Varying an antibody against phosphoribosylglycinamide formyltransferase

A protein surface that mixes aromatic rings with charged side chains poses an awkward problem. Covering the rings pushes water away, but any polar group buried along with them needs a new partner. An antibody Fv faced such a patch of loops and strands on phosphoribosylglycinamide formyltransferase from Microbacteriaceae. All structures and binding effects described here were computed, and none was measured in a laboratory.

Target sequence: MDPWHPLVERVRAVCLELPEAVEVEAWGRPTFRAAKPIFVHVSASMERPLSIVLKTDPVEHLALVQDDRFFGPPYYDRDHWVGVDLDRPETDWALIAELIETSYRQVANRRQLTALDAMRPEHAGP

Starting antibody: VH: EVQLVESGGGLVQPGGSLRLSCAASGFDFDDYSIHWVRQAPGKGLEWVAYINPSSGKTYYADSVKGRFTISADTSKNTAYLQMNSLRAEDTAVYYCARLDFDIDEETYGFKYWGQGTLVTVSS VL: DIQMTQSPSSLSASVGDRVTITCRASQSDGIKVAWYQQKPGKAPKLLIYSDSKLQSGVPSRFSGSRSGTDFTLTISSLQPEDFATYYCQQISFFGSFTFGQGTKVEIK

Structure prediction before any mutation:
């Protein structure tokens, strides 16, 4: 897997804009972490070399795994993680960015979430 | 404490069937994949199959594909290995084991194993 | 499938000897290697995970290392309780779990 592939670069740009997000290599692949916990893992398989794994909203998880754009990754099933293959002509990058932020929100601490909310004025409280 | 206990082993004729059970306790059953690993008498370890209990996702070694089916009942914290069309080369002690995996680059491997259950396939 | 070729198949050694066991993987991409000890009639016991990390409760005379596709378990000073059979296992990011053939360490 080429960590500088244009699709991976696009994921990197979205991930690293999030508060305290860092890139750490794992298994020879990029991972993106809210300091410590992973929220995106760039995954390469023989079948899906340009995919990412991310943690979904529990309410939405069942619907996402029934969509053929998504797949169940090995090892990750306990916490509503899904894989999404980025190397498809119909890839919806607005959806991918939304899913990345949703994944981040599920692993980030309270301070990081406050910082993210400040970046999203529409989500700011009264 | 984490425990895995296999049962269901025994003597069976070639072409027969047998179901093994792996009863788990001391951990959240949905959080880990459960694996079957076998060891023929005097031979090495051979990975057989795994299931993730929460998703039902399964994988099989080529040597057992189409003959063995792994399943889980999360309400009983138990995984099963249904073995059909048994052959002499399936004779082994069958272990269940829990994979301890950390997506943060670490895999702890198979830290927890059951005691094993013997399956003998003989005329 | 990723193949693991373990050598030697057996060795004889004395207490205090340095023992080295090697596994060669058919590829190194996307894998980590674990090492297990097994005594007769018992389930395997995890010694080393992620190539070189020592499992809790395992004596520090055990160590693991990796160079390319070659993986090594070393026992720096063999003890009487170390006479056993040892297995490597690759664990791949892609869901593969192949064991090596094993190395029996016998008393000389």
């Amino acid at each position: 897997m080429d960590p500088w592939h244009p699709l991976v670069e696009r994921v990197r740009a979205v991930c690293l804009e999030l508060p305290e997000a860092v890139e750490v290599e794992a298994w020879g692949r990029p991972t993106f972490r809210a300091a410590k916990p992973i929220f995106v893992h760039v995954s390469a398989s023989m079948e899906r070399p340009l995919s990412i794994v991310l943690k979904t909203d529990p309410v939405e998880h069942l619907a996402l795994v029934q969509d053929d754009r998504f797949f169940g990754p090995p090892y990750y099933d306990r916490d509503h993680w899904v894989g999404v293959d980025l190397d498809r002509p119909e890839t919806d990058w607005a959806l991918i960015a939304e899913l990345i932020e949703t994944s981040y929100r599920q692993v980030a601490n309270r301070r990081q979430l406050t910082a993210l909310d400040a970046m999203r004025p529409e989500h700011a409280g009264p | 404490e984490v425990q895995l206990v296999e049962s269901g082993g025994g003597l069976v004729q070639p072409g027969g069937s047998l179901r093994l059970s792996c009863a788990a306790s001391g951990f959240d059953f949905d959080d880990y994949s459960i694996h079957w690993v076998r060891q023929a008498p005097g031979k090495g370890l051979e990975w057989v199959a795994y299931i993730n209990p929460s998703s039902g996702k399964t994988y099989y070694a080529d040597s057992v594909k189409g003959r063995f089916t792994i399943s889980a009942d999360t309400s009983k914290n138990t995984a099963y290995l249904q073995m059909n069309s048994l052959r002499a080369e399936d004779t082994a002690v069958y272990y269940c084991a829990r994979l301890d995996f950390d997506i943060d680059e670490e895999t702890y491997g198979f830290k927890y194993w059951g005691q094993g259950t013997l399956v003998t396939v003989s005329s | 499938d990723i193949q693991m070729t373990q050598s030697p198949s057996s060795l004889s050694a004395s207490v205090g000897d340095r023992v080295t066991i090697t596994c060669r993987a058919s590829q190194s991409d996307g894998i980590k290697v674990a090492w297990y000890q097994q005594k007769p009639g018992k389930a395997p016991k995890l010694l080393i995970y992620s190539d070189s990390k020592l499992q809790s409760g395992v004596p520090s005379r055990f160590s693991g290392s990796r160079s390319g596709t070659d993986f090594t378990l070393t026992i720096s000073s063999l003890q009487p309780e170390d006479f056993a059979t040892y297995y490597c296992q690759q664990i791949s990011f892609f869901g593969s779990f192949t064991f090596g053939q094993g190395t029996k360490v016998e008393i000389k």

Antibody residues are marked HC (heavy chain) or LC (light chain) and numbered sequentially along each chain; unmarked residues belong to the target. Each mutant was compared with the parent, meaning the best design up to that point.

HC T107Y with LC D29F gave a poorer predicted binder. In the parent, HC T107 lay against W27 and LC D29 formed a salt bridge with R29. Phenylalanine cannot keep that charge pairing, a plausible cost, but the mutant could not be placed reliably on the target.

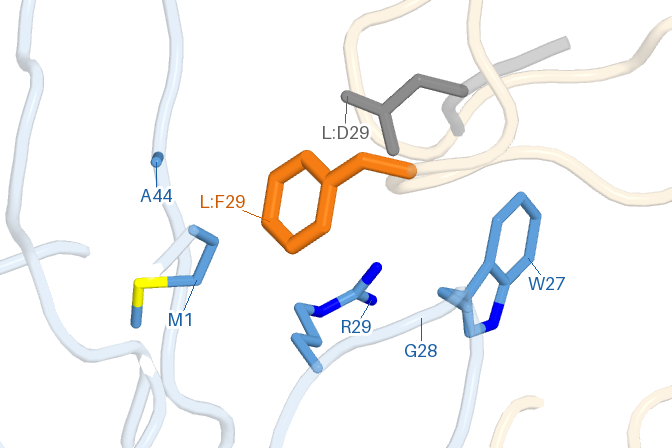
LC D29F near W27 and R29, with the old side chain in gray, the new one in orange and target residues in blue. In every panel, a dashed line is a polar contact in that particular model; the text follows the consensus of the predictions, so the two can differ.

HC D104Y with LC G30R weakened the modelled interaction. HC D104 had only grazed R33 and I38, as LC G30 had W27 and R29. Both substitutions made the antibody more positive near target arginines, which may have hurt, though no dependable structure emerged to check this.

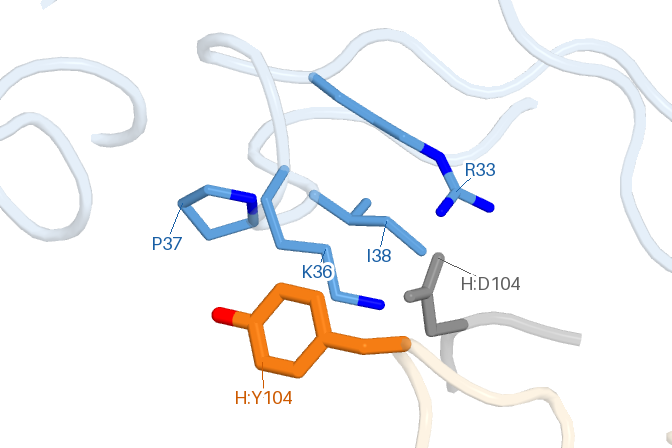
HC D104Y, overlaid on the parent's pose, beside R33, K36, P37 and I38.

HC L99D with LC G30L was predicted to boost binding, and this mutant became the parent. HC D99 kept the leucine's contact with Y75 and added a hydrogen bond, chemistry that suits a ring bearing a hydroxyl. LC L30 reached across R29, A44, S45 and M46, where glycine had offered no side chain. Nearby, LC I91 gained contact with Y75 while LC S92 lost its backbone hydrogen bond there. Either substitution, or both, could explain the gain.

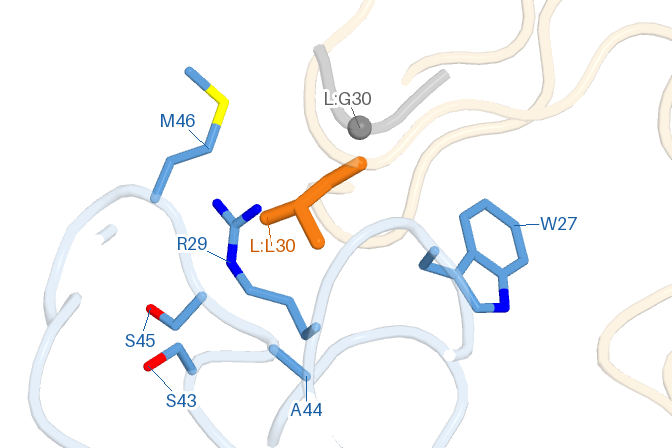
LC G30L among W27, R29, A44, S45 and M46.

HC F101H with LC F93Y left predicted binding about the same, so the parent stayed. HC H101 still rested on Y75. LC Y93 kept W27, A44, Y75 and Y76 as neighbors and traded H41 for P74. Exchanging one ring for another apparently preserved most of the packing.

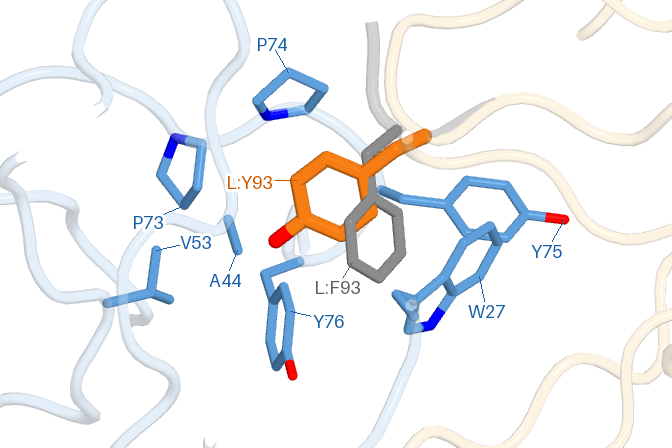
LC F93Y with W27, A44, P74, Y75 and Y76.

The modelled interaction got weaker with HC S55R. The serine had hydrogen-bonded to D77, whereas the arginine bonded to the backbone of D77 and W81 and lay against D77 and R78. Bringing a positive charge beside R78, or pinning down a long, flexible side chain, may have outweighed the new contacts.

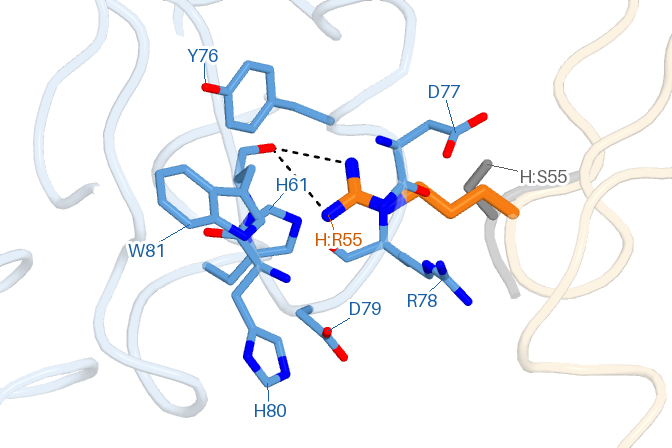
HC S55R near D77, R78 and W81.

HC N52K was predicted to diminish binding. Asparagine and lysine alike only brushed D77 and R78, so the local contacts explained little. Elsewhere, HC D99 lost its packing against Y75, suggesting an indirect effect.

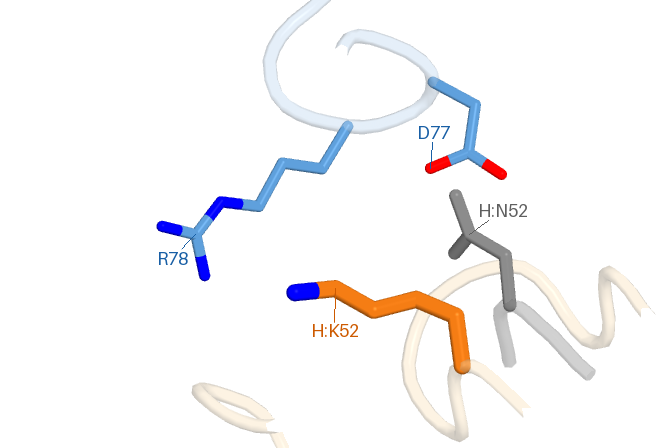
HC N52K beside D77 and R78.

LC I91S with LC F93L made no appreciable difference to predicted binding and was not kept. LC S91 gave up the isoleucine's contact with Y75. LC L93 still touched W27 and Y75, but no longer H41, A44 or Y76. New contacts from HC K57 to D77 and from HC F101 to W27 may have compensated.

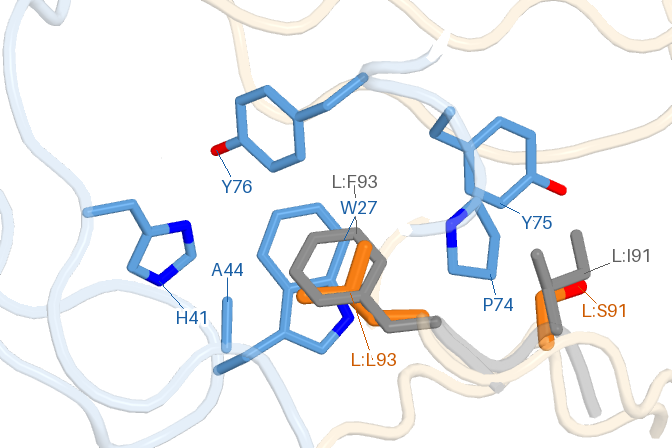
LC F93L and LC I91S with W27, H41, Y75 and Y76.

HC Y59V with HC Y108V produced a better predicted binder, and both were carried forward. HC V59 lost the tyrosine's contact with P74, while HC V108 settled against W27, where its predecessor had made no lasting contact. HC K57 also came to rest on D77. A compact nonpolar side chain may fit well beside the tryptophan, but neither substitution was tested alone.

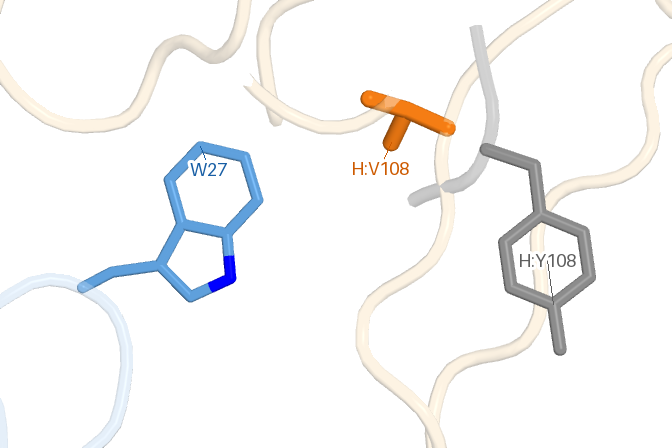
HC Y108V next to W27.

LC F93L on its own strengthened the modelled interaction and joined the parent. The leucine kept the phenylalanine's contacts with W27 and Y76, let go of H41, and formed a backbone-to-backbone hydrogen bond with Y75. Perhaps the smaller side chain let the main chains approach. Its earlier neutral showing could reflect a cost from LC I91S or the different parent.

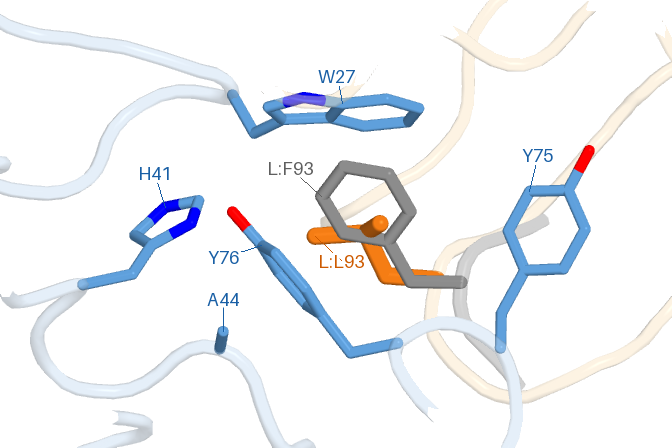
LC F93L with W27, H41, Y75 and Y76.

HC D99W with LC F94L yielded a far poorer predicted binder. HC W99 lost the aspartate's hydrogen bond and packing with Y75 and found no stable partner, while LC L94 touched M46 as the phenylalanine had. The bond from HC Y50 to the P74 backbone also disappeared. The contacts pointed toward HC D99W as the larger problem, without proving it.

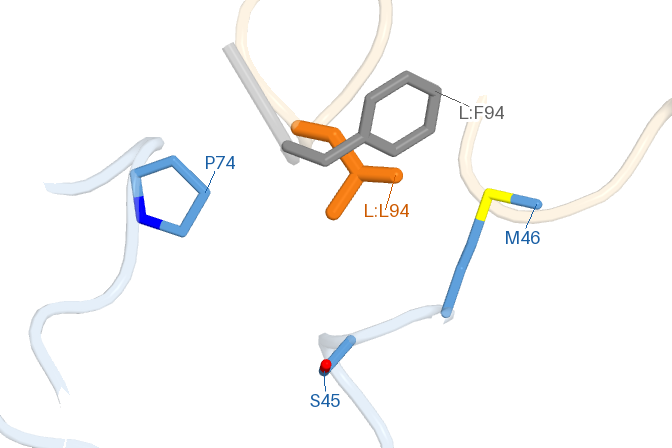
LC F94L near S45, M46 and P74.

HC F101T was predicted to diminish binding sharply. The phenylalanine had lain against Y75 and R78, with its backbone hydrogen-bonded to R78. Threonine touched W27 and Y75 but released R78. Along the same loop, HC I103 lost W81, HC D104 lost P37, and HC E106 lost its salt bridge with R33. A ring here may brace the whole loop, which would fit the earlier tolerance of histidine.

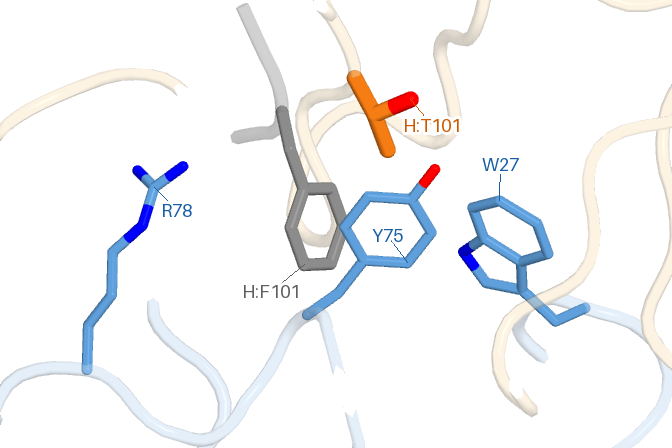
HC F101T with W27, Y75 and R78.

With HC S33W and LC K32F, the modelled interaction became much weaker. HC S33 had merely skimmed R78, whereas the tryptophan pressed on Y75; LC F32 kept the lysine's contact with W27. Although HC F101 and HC I103 gained contact with W27, HC Y50 lost its bond to P74, HC N52 its packing with D77, and HC D99 its packing with Y75. The added bulk may have displaced these neighbors.

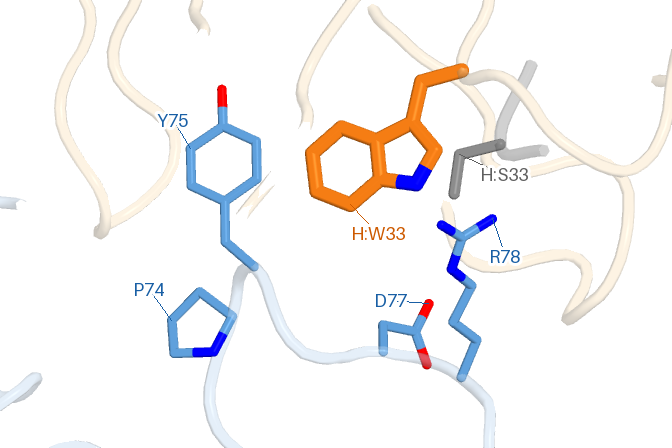
HC S33W among P74, Y75, D77 and R78.

LC S92L made a poorer predicted binder. The serine had hardly touched Y75, and the leucine leaned on M46 instead. LC L93 and LC F94 picked up contacts too, but HC Y50 again lost its hydrogen bond to the P74 backbone, so the extra packing may have shifted the fit elsewhere.

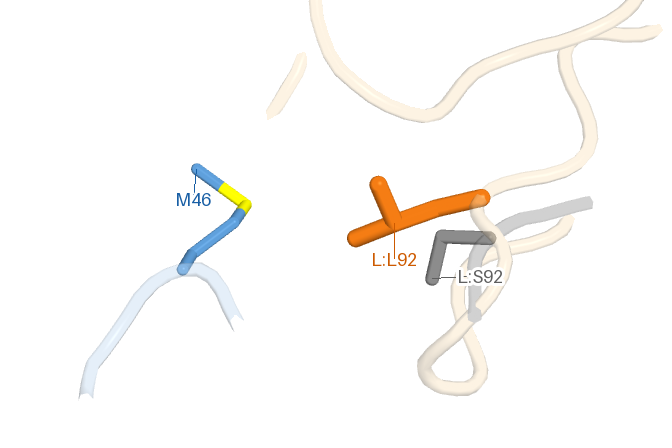
LC S92L beside M46.

HC K57R with HC T107I left the modelled interaction essentially unchanged, and neither was retained. HC R57 kept the lysine's contact with D77, adding a salt bridge to it and a hydrogen bond to the P74 backbone. Neither HC T107 nor HC I107 steadily touched the target. HC I103 lost W81, possibly offsetting the new bonds.

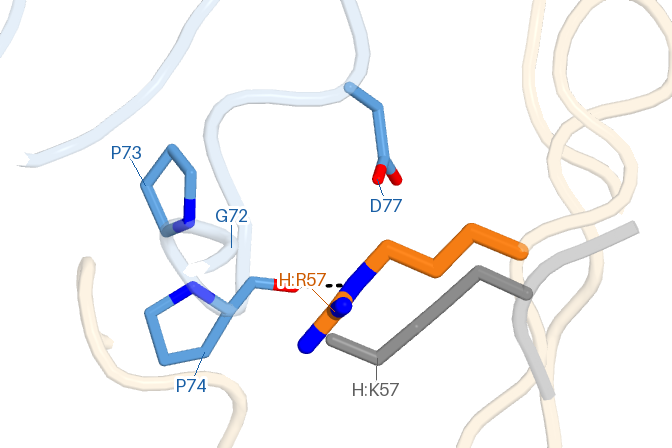
HC K57R near G72, P73, P74 and D77.

The best design overall carried HC Y59V, HC L99D, HC Y108V, LC G30L and LC F93L. It was a far better predicted binder than the start, with a confidently modelled interface.

Final antibody: VH: EVQLVESGGGLVQPGGSLRLSCAASGFDFDDYSIHWVRQAPGKGLEWVAYINPSSGKTVYADSVKGRFTISADTSKNTAYLQMNSLRAEDTAVYYCARDDFDIDEETVGFKYWGQGTLVTVSS VL: DIQMTQSPSSLSASVGDRVTITCRASQSDLIKVAWYQQKPGKAPKLLIYSDSKLQSGVPSRFSGSRSGTDFTLTISSLQPEDFATYYCQQISLFGSFTFGQGTKVEIK

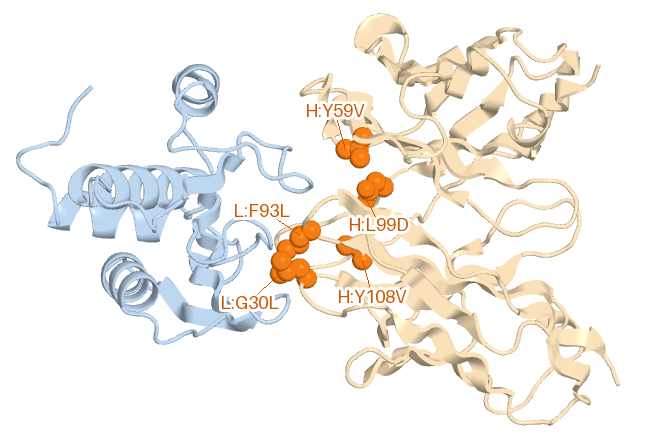
The whole final complex, with the target in pale blue, the antibody in pale orange and side chains that differ from the start as orange spheres.

The predictions favored a binder that surrounded Y75 with both polar and nonpolar partners: a hydrogen-bonding aspartate at HC 99, a ring at HC 101 that also reached R78, and packing from LC I91 and LC F97. They favored modest aliphatic side chains nearby, with leucine at LC 93 against W27 and Y76, valine at HC 108 against W27, and leucine at LC 30 along A44 to M46. Of the retained substitutions, only LC F93L was tested alone.

Around that core, the favored design met R29, R33 and K36 with the acids LC D29, HC E106 and HC E105, and hydrogen-bonded to P74 and D77 through HC Y50 and HC N52. The predictions disfavored threonine at HC 101, positive side chains at HC 52 and HC 55, and leucine at LC 92. On the evidence of paired substitutions, they also argued against tryptophan at HC 33 or HC 99, and against exchanging the acids at LC 29 and HC 104 for aromatic rings.